# Nanobody binding to a ParE-like toxin domain

A binder for this site has to cover hydrocarbon and satisfy polar groups within the same small area. The target is a type II toxin-antitoxin system ParE-like toxin domain-containing protein from Candidatus Gottesmanbacteria. Its strands present leucine, isoleucine and phenylalanine alongside glutamine, serine and threonine, and the neighbouring loops add lysines. Polar groups that are shielded from water here generally need new partners.

Target sequence: MYSIQFTNASLRIFKKLPKDVQDQIKKRVVILKDNPLSGEQLKGVFHKFRSLHLSLNGVSYRVIYQVLPKVNTVIIFLADKRENIYKRLETQIS

Starting nanobody (VHH): QVQLVESGGGLVQAGGSLRLSCAASGSISSAIYVGWYRQAPGKQRELVAAIFDNGGTKYADSVKGRFTLSRDNAKNTVYLQMNSLKPEDTAVYYCNVYSNSDYWGQGTQVTVSS

Folding the sequences together gives this model.
């Protein structure tokens, strides 16, 4: 069973989301403890990352994460509205 | 490129203590995790301890309560304090830094005599 960790950067963005969104994301990421590969693998330069998708109140959200088997941990790199994901992810990886 | 140099290994009696150090040639403050692995003869390399960028830690069950991992980002150094050492702790200990790639030290031998 995998541990779940937010990076410091991802936690700051996550904490700005509405409380009900935070609660739903927390529930969704728990699935990764037993099923870390359930998210869609990203393409191109982001191929090390996977994405979980959820919708709440008509708004689409993404959780971008990486699975690190060597330390039995899933690292959450970003949890935000879909429209913000690629801009923020490019900034964090660059 | 990050180069890692371990030190502090050696021969020690069971029940004794050692402190391992890992000096990095560059900044480790942006690493996803830093930590220590060990490999005994005839065995696979196993995680001993890791510390993540948020300060979270993981320890192997066999070392919990006896080993303490710490990092000093200003000095680009990772430490492993090993107390109450047992013969089964005998292994080569490797420093590891993960960011976009894995970086490994060459290892330091720890030998615990009964």
């Amino acid at each position: 069973m995998y541990s779940i960790q937010f990076t410091n950067a991802s936690l700051r963005i996550f904490k700005k989301l509405p409380k009900d969104v935070q609660d739903q994301i927390k529930k969704r990421v728990v699935i990764l403890k037993d099923n870390p590969l359930s998210g869609e693998q990203l393409k191109g330069v982001f191929h090390k990352f996977r994405s979980l998708h959820l919708s709440l109140n008509g708004v689409s959200y993404r959780v971008i994460y990486q699975v690190l088997p060597k330390v039995n941990t899933v690292i959450i790199f970003l949890a935000d509205k879909r429209e913000n994901i690629y801009k923020r992810l490019e900034t964090q990886i660059s | 490129q990050v180069q890692l140099v371990e030190s502090g290994g050696g021969l020690v009696q069971a029940g004794g203590s050692l402190r391992l150090s890992c000096a990095a040639s560059g900044s480790i403050s942006s690493a996803i995790y830093v930590g220590w692995y060990r490999q005994a003869p005839g065995k696979q390399r196993e995680l001993v301890a890791a510390i993540f960028d948020n300060g979270g830690t993981k320890y192997a069950d066999s070392v919990k309560g006896r080993f303490t991992l710490s990092r000093d980002n200003a000095k680009n150094t990772v430490y492993l304090q090993m107390n109450s050492l047992k013969p089964e702790d005998t292994a080569v200990y490797y420093c590891n830094v993960y960011s976009n790639s894995d970086y490994w030290g060459q290892g330091t031998q720890v030998t615990v005599s009964s």

Residues are numbered sequentially along each chain, with no antibody numbering scheme. All structures and effects on binding are computed predictions, and none has been measured. Each trial makes one mutation in the reference, meaning the best design so far, and is compared with it.

## The strand face and its rim

Trial 1 changes isoleucine 32 to methionine in the binder's CDR1, and the design ranks lower. Ile32 rests against target Ile75 and Phe77. Methionine keeps Phe77 but exchanges Ile75 for the polar Gln66. A compact, branched side chain probably fits this hydrophobic pair better than a flexible, unbranched one. The starting design remains the reference.

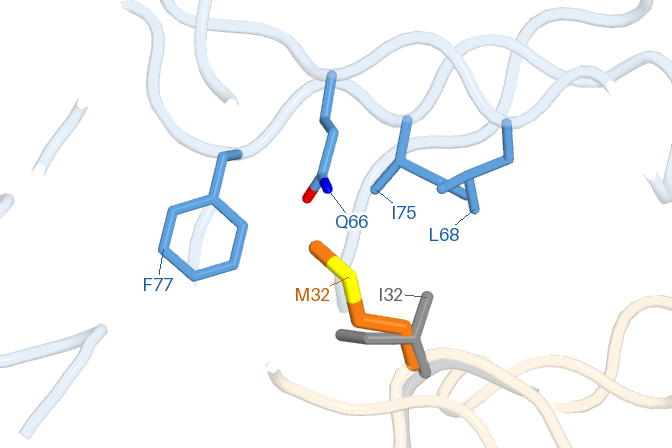
Isoleucine 32 to methionine near target Gln66, Leu68, Ile75 and Phe77, with the old side chain in gray, the new one in orange and target residues in blue. In every panel, a dashed line is a polar contact in that particular model; the description keeps to bonds found in a majority of the models.

In trial 2, asparagine 100 to leucine in CDR3 is expected to enhance affinity. Asn100 offers only a backbone hydrogen bond to target Lys48. Leucine preserves that bond and adds contact with target Phe49, Phe77 and Ile93, while binder Tyr98 settles against target Gln66. The gain likely comes from covering hydrophobic surface that the amide leaves unused. Leu100 is carried into the new reference.

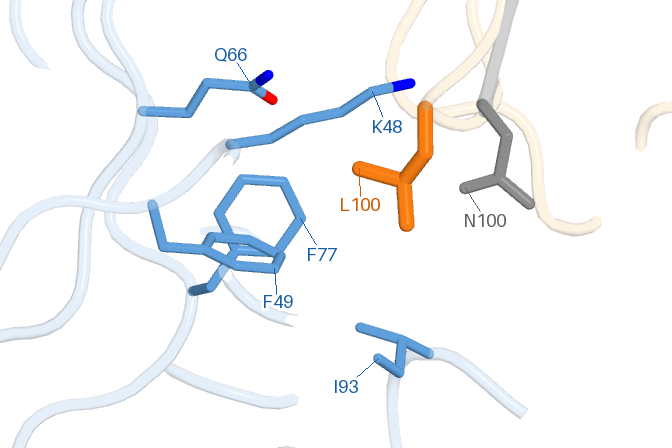
Asparagine 100 to leucine, with target Lys48, Phe49, Gln66, Phe77 and Ile93.

## The segment from Gln5 to Asn8

Trial 3, aspartate 53 to phenylalanine in CDR2, makes predicted binding much weaker. Asp53 lies against target Thr7 and hydrogen-bonds with Asn8, through its own backbone and to that residue's backbone. Phenylalanine retains only the Thr7 contact, and binder Asn54 also loses its bond to the backbone of target Phe6. The bulky ring seems to disturb a close polar fit, so Asp53 stays.

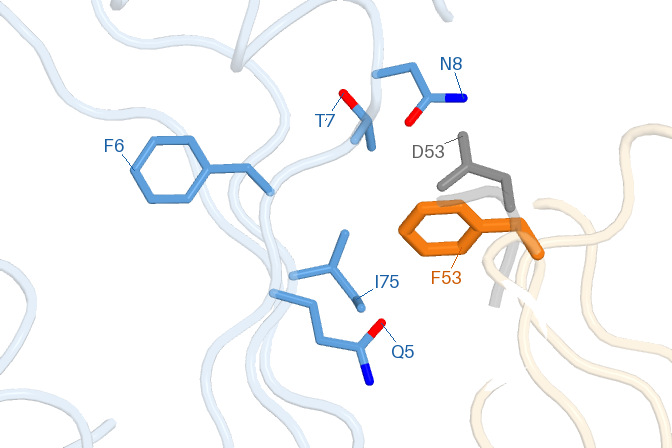
Aspartate 53 to phenylalanine, with target Gln5, Phe6, Thr7, Asn8 and Ile75.

Trial 4 mutates the next CDR2 residue, asparagine 54 to threonine, and ranks higher. Asparagine hydrogen-bonds to target Gln5 and the Phe6 backbone. Threonine still bonds to Gln5 and, in place of the Phe6 bond, nestles against Thr7 and Asn8. With both a hydroxyl and a methyl group, it plausibly combines polar pairing with a snugger fit. The reference now holds Thr54 and Leu100.

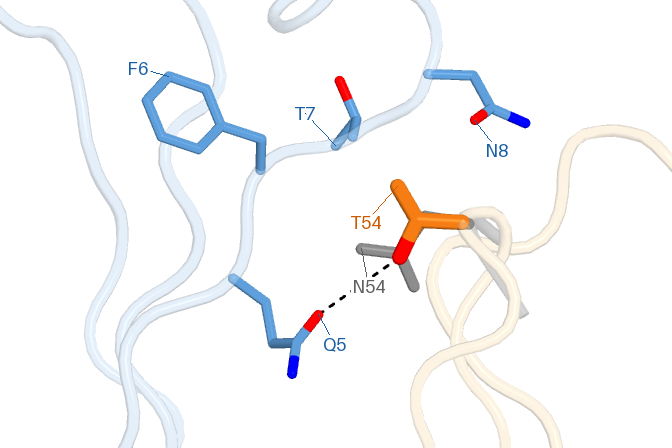
Asparagine 54 to threonine, with target Gln5, Phe6, Thr7 and Asn8.

## The central strands and the Lys70 loop

In trial 5, phenylalanine 52 to glutamate in CDR2 is predicted to be severely damaging. The reference ring spans target Gln5, Val71, Thr73 and Ile75. The variant cannot be placed reliably on the target, so its contacts are unknown. A carboxylate would be costly to bury on this uncharged, partly hydrophobic surface, which may explain the result. Phe52 is retained.

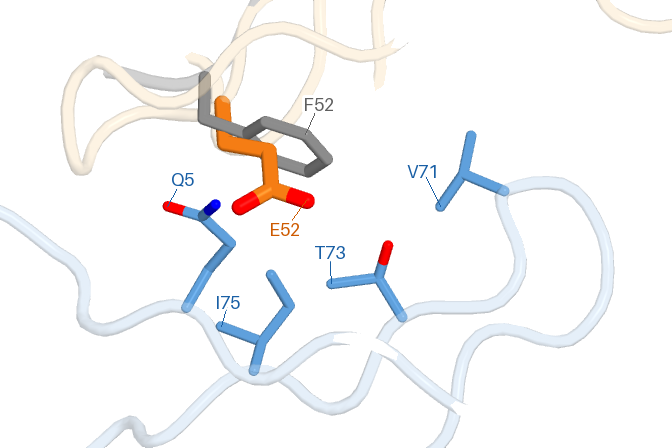
Phenylalanine 52 to glutamate, with the variant laid onto the earlier design's pose beside target Gln5, Val71, Thr73 and Ile75.

Tyrosine 98 to aspartate, the CDR3 mutation of trial 6, ranks far lower. Tyr98 hydrogen-bonds to target Gln66 and leans on Leu68. Aspartate gives up both and forms a salt bridge with target Lys70, while binder Leu100 loses contact with target Phe77. The new charge pair apparently cannot repay these losses, and the tyrosine stays.

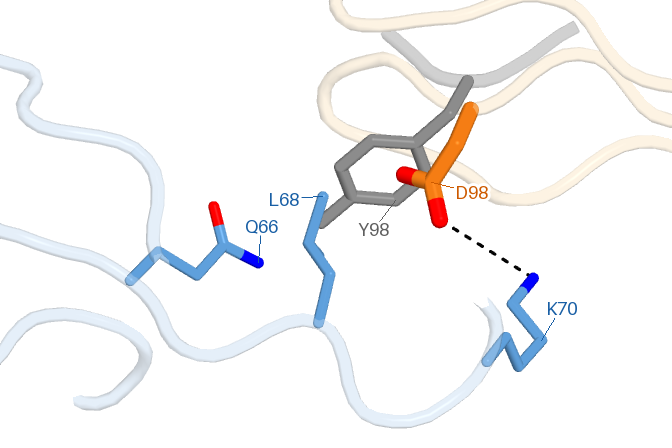
Tyrosine 98 to aspartate, with target Gln66, Leu68 and Lys70.

Trial 7 changes tyrosine 33 to tryptophan in CDR1 and is expected to reduce affinity sharply. Both rings touch target Leu68 and Val71, but only tyrosine hydrogen-bonds to Lys70. With tryptophan, binder Phe52 also loses target Gln5, and binder Lys58 loses its bonds to the backbone of target Val71 and Asn72. The larger ring may shift the neighbouring contacts as well as removing a useful hydroxyl. The reference is unchanged.

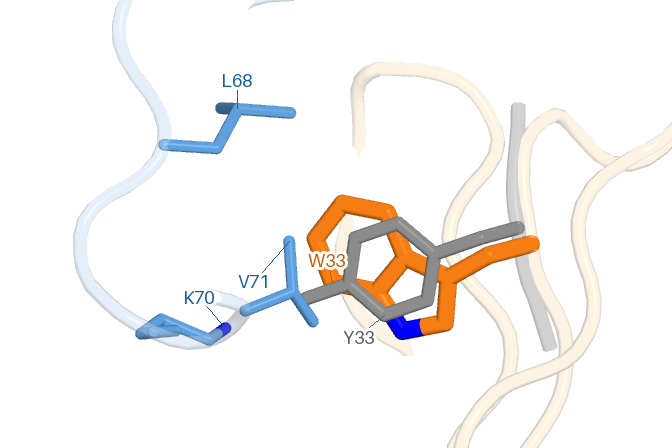
Tyrosine 33 to tryptophan, with target Leu68, Lys70 and Val71.

With aspartate 102 to lysine in CDR3, trial 8 gives much weaker predicted binding. Asp102 forms a salt bridge with target Lys70, whereas the mutation sets a positive charge beside that lysine. Framework residue Tyr37 of the binder also stops resting against Lys70. Exchanging attraction for repulsion is the likely cause, and Asp102 is kept.

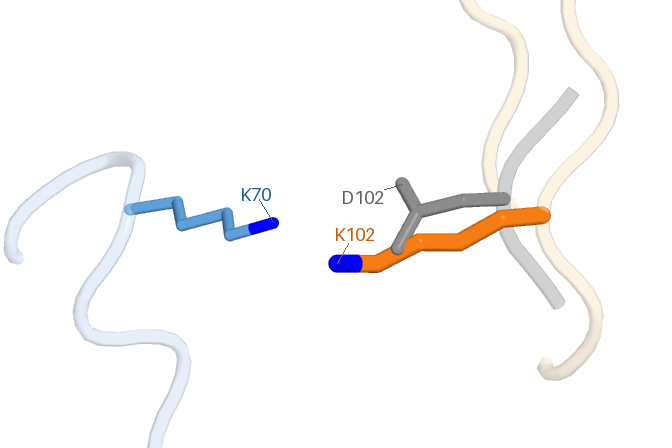
Aspartate 102 to lysine, with target Lys70.

Trial 9, tyrosine 98 to leucine, is predicted to be highly damaging. No dependable binding geometry emerges to compare with the tyrosine's contacts at target Gln66 and Leu68. Leucine is hydrophobic, but it is shorter and cannot hydrogen-bond through its side chain. Hydrophobicity alone therefore seems insufficient here, and Tyr98 remains.

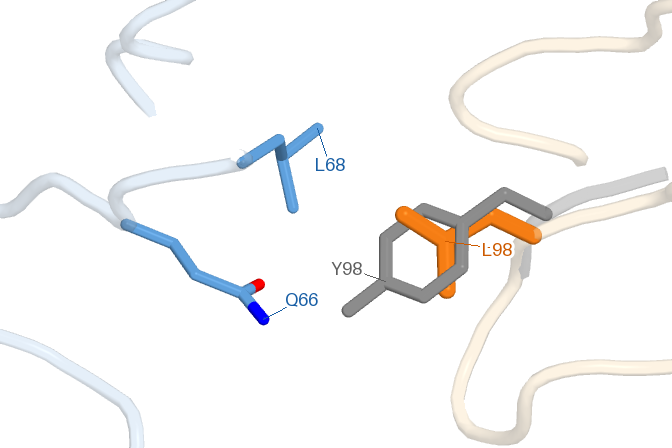
Tyrosine 98 to leucine, with target Gln66 and Leu68.

In trial 10, phenylalanine 52 to methionine ranks far below the reference. As with glutamate, the model leaves the complex uncertain. Methionine is uncharged, so charge burial cannot account for both results. What both replacements lack is a broad, rigid ring, which is probably what lets Phe52 cover the surface from target Gln5 to Ile75. The mutation is dropped.

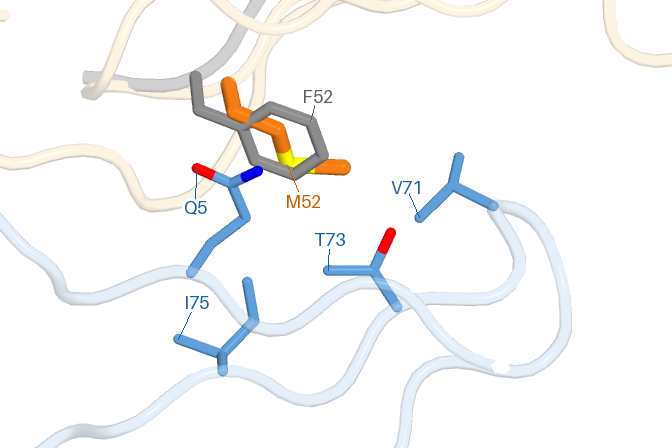
Phenylalanine 52 to methionine, with target Gln5, Val71, Thr73 and Ile75.

## The strand edge at Gln5

Trial 11 introduces glycine 56 to aspartate in CDR2, which is predicted to be advantageous. Glycine only grazes target Gln5, while aspartate lies against it and makes a hydrogen bond. Binder Lys58 also gains a bond to target Thr73, although binder Phe52 loses touch with Val71. A carboxylate is a good acceptor for a glutamine amide, and this added pairing probably contributes to the gain. Asp56 joins Thr54 and Leu100 in the reference.

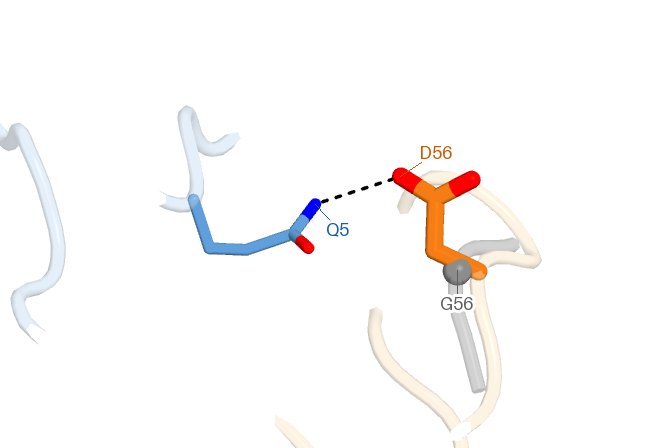
Glycine 56 to aspartate, with target Gln5.

## From Gln66 to Phe77

Tyrosine 98 to valine, in trial 12, is expected to reduce affinity greatly. The variant's position on the target is again unresolved. Valine is smaller still than leucine and has no polar group for target Gln66. Taken together, the aspartate, leucine and valine results suggest that this position needs enough reach to bond to Gln66 while covering Leu68. The reference keeps Tyr98.

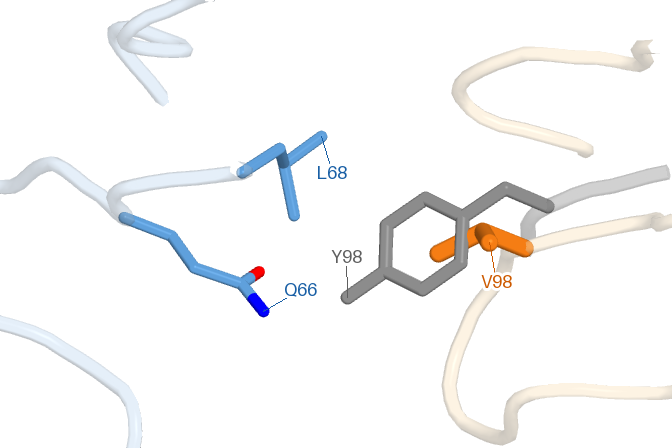
Tyrosine 98 to valine, with target Gln66 and Leu68.

Trial 13 changes isoleucine 32 to arginine, and predicted binding is far weaker. Arginine still meets target Phe77 but, like methionine, loses Ile75. It also brings a charge to a hydrophobic patch without finding a salt bridge, which may be why the penalty is larger. Ile32 stays.

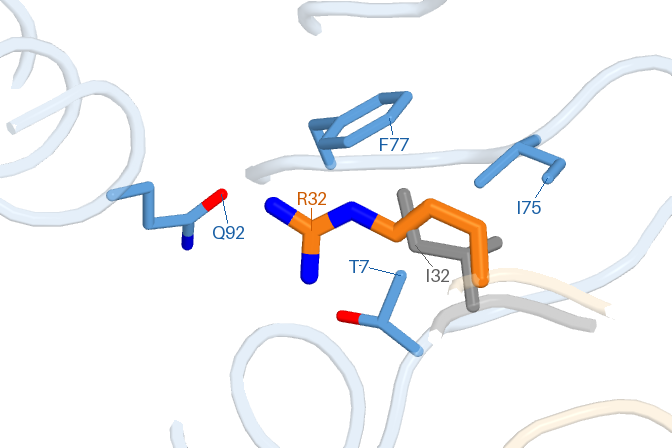
Isoleucine 32 to arginine, with target Thr7, Ile75, Phe77 and Gln92.

Trial 14 repeats tyrosine 33 to tryptophan, now with Asp56 present, and ranks far lower. Contact with target Leu68 and Val71 again survives, and the bond to Lys70 again disappears. This time binder Asn96 and Trp104 also lose Lys70, and binder Phe52 loses target Thr73. The secondary losses differ between the two backgrounds, so the missing hydroxyl bond is the most consistent clue. Tyr33 is retained.

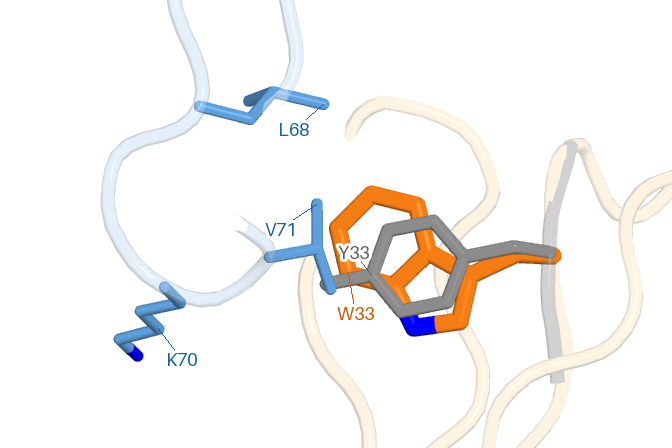
Tyrosine 33 to tryptophan in the design carrying Asp56, with target Leu68, Lys70 and Val71.

In trial 15, asparagine 96 to tryptophan in CDR3 is predicted to be very damaging. Asn96 hydrogen-bonds to target Lys70. Tryptophan instead contacts Val71, as binder Phe52 now does too, and binder Tyr33 loses its own Lys70 bond. Extra hydrophobic contact seems a poor exchange for the polar partners of that lysine. The reference keeps Asn96.

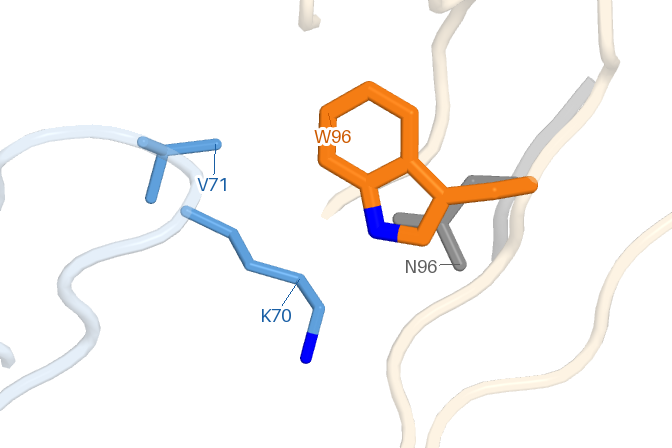
Asparagine 96 to tryptophan, with target Lys70 and Val71.

## The surfaces facing CDR2

Trial 16, threonine 54 to alanine, yields much weaker predicted binding. The bond to target Gln5 and the close fit against Thr7 and Asn8 give way to glancing contact with Phe6 and Asn8. Binder Phe52 regains target Val71 and binder Asp53 adds a bond to Asn8. However, binder Tyr33 and Asn96 lose target Lys70, and binder Leu100 loses Ile93. Asparagine and threonine both bond to Gln5, so that ability probably matters, though the local contacts do not explain the distant changes. Thr54 stays.

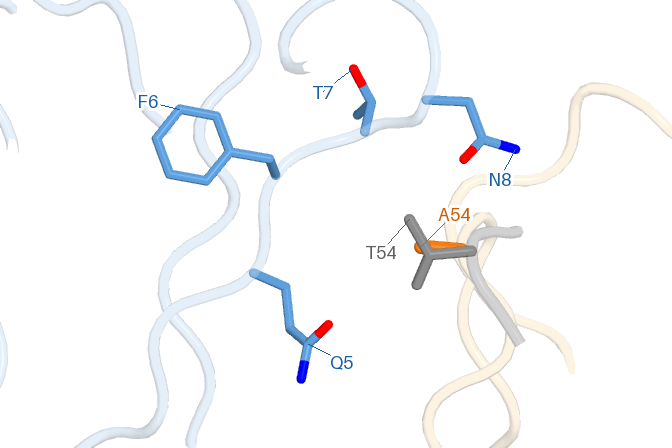
Threonine 54 to alanine, with target Gln5, Phe6, Thr7 and Asn8.

Trial 17 mutates alanine 50 to tryptophan in CDR2 and ranks lower. Alanine only brushes target Val71, and tryptophan makes fuller contact. At the same time, binder Tyr33 loses its bond to target Lys70, and binder Tyr37 loses both its contact with that residue and its bond to the backbone. The large ring probably displaces the target loop relative to these partners. Ala50 is kept.

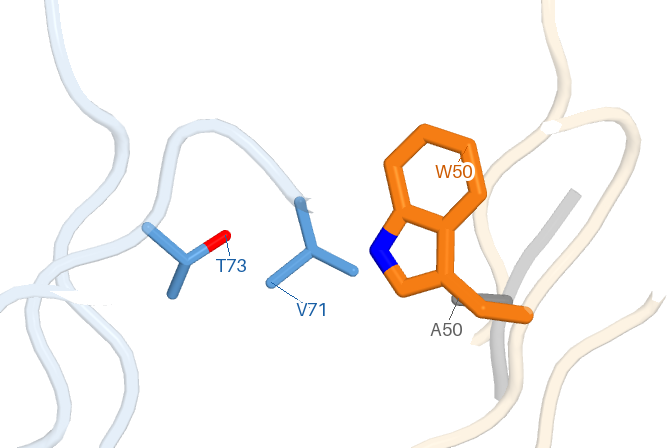
Alanine 50 to tryptophan, with target Val71 and Thr73.

## The resulting interface

The best design overall is the reference set in trial 11. It combines asparagine 100 to leucine, asparagine 54 to threonine and glycine 56 to aspartate. It ranks far higher than the start, and its interface is predicted with confidence.

Final nanobody: QVQLVESGGGLVQAGGSLRLSCAASGSISSAIYVGWYRQAPGKQRELVAAIFDTGDTKYADSVKGRFTLSRDNAKNTVYLQMNSLKPEDTAVYYCNVYSLSDYWGQGTQVTVSS

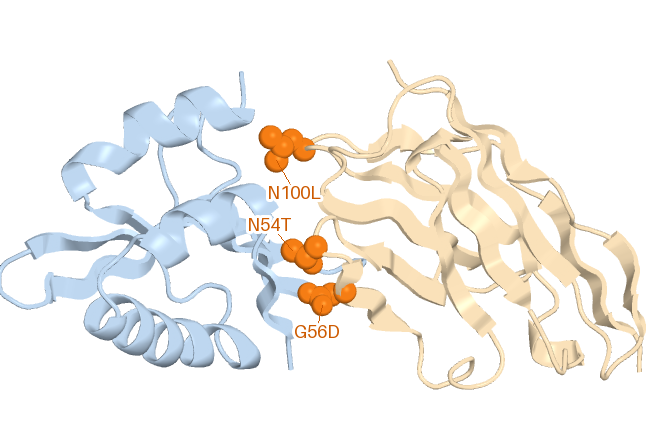
The whole final complex, with the target in pale blue, the binder in pale orange and the side chains that differ from the start as orange spheres.

## What the target asks of a binder

On the hydrophobic face, the predictions favor closely matched shapes. Binder Ile32 covers target Ile75 and Phe77, and binder Leu100 covers Phe77 and Ile93. Position 52 favors a phenylalanine ring across target Gln5, Thr73 and Ile75, and position 98 a tyrosine that reaches both target Gln66 and Leu68.

Along target Gln5 to Asn8, the predictions favor compact polar side chains, namely binder Asp53, Thr54 and Asp56. Around target Lys70, they favor hydrogen bonds from binder Tyr33 and Asn96, a negative charge at 102 and a small residue at 50. Binder Tyr37, Leu47, Lys58 and Trp104 also contact this loop, but no trial tests them.

The changes to avoid, by these predictions, are bulky rings at binder positions 50, 53 and 96, tryptophan at 33, long flexible chains at 32, alanine at 54, a positive charge at 102 and loss of the ring at 52 or 98. Added contact is favored where it leaves the surrounding polar network largely intact.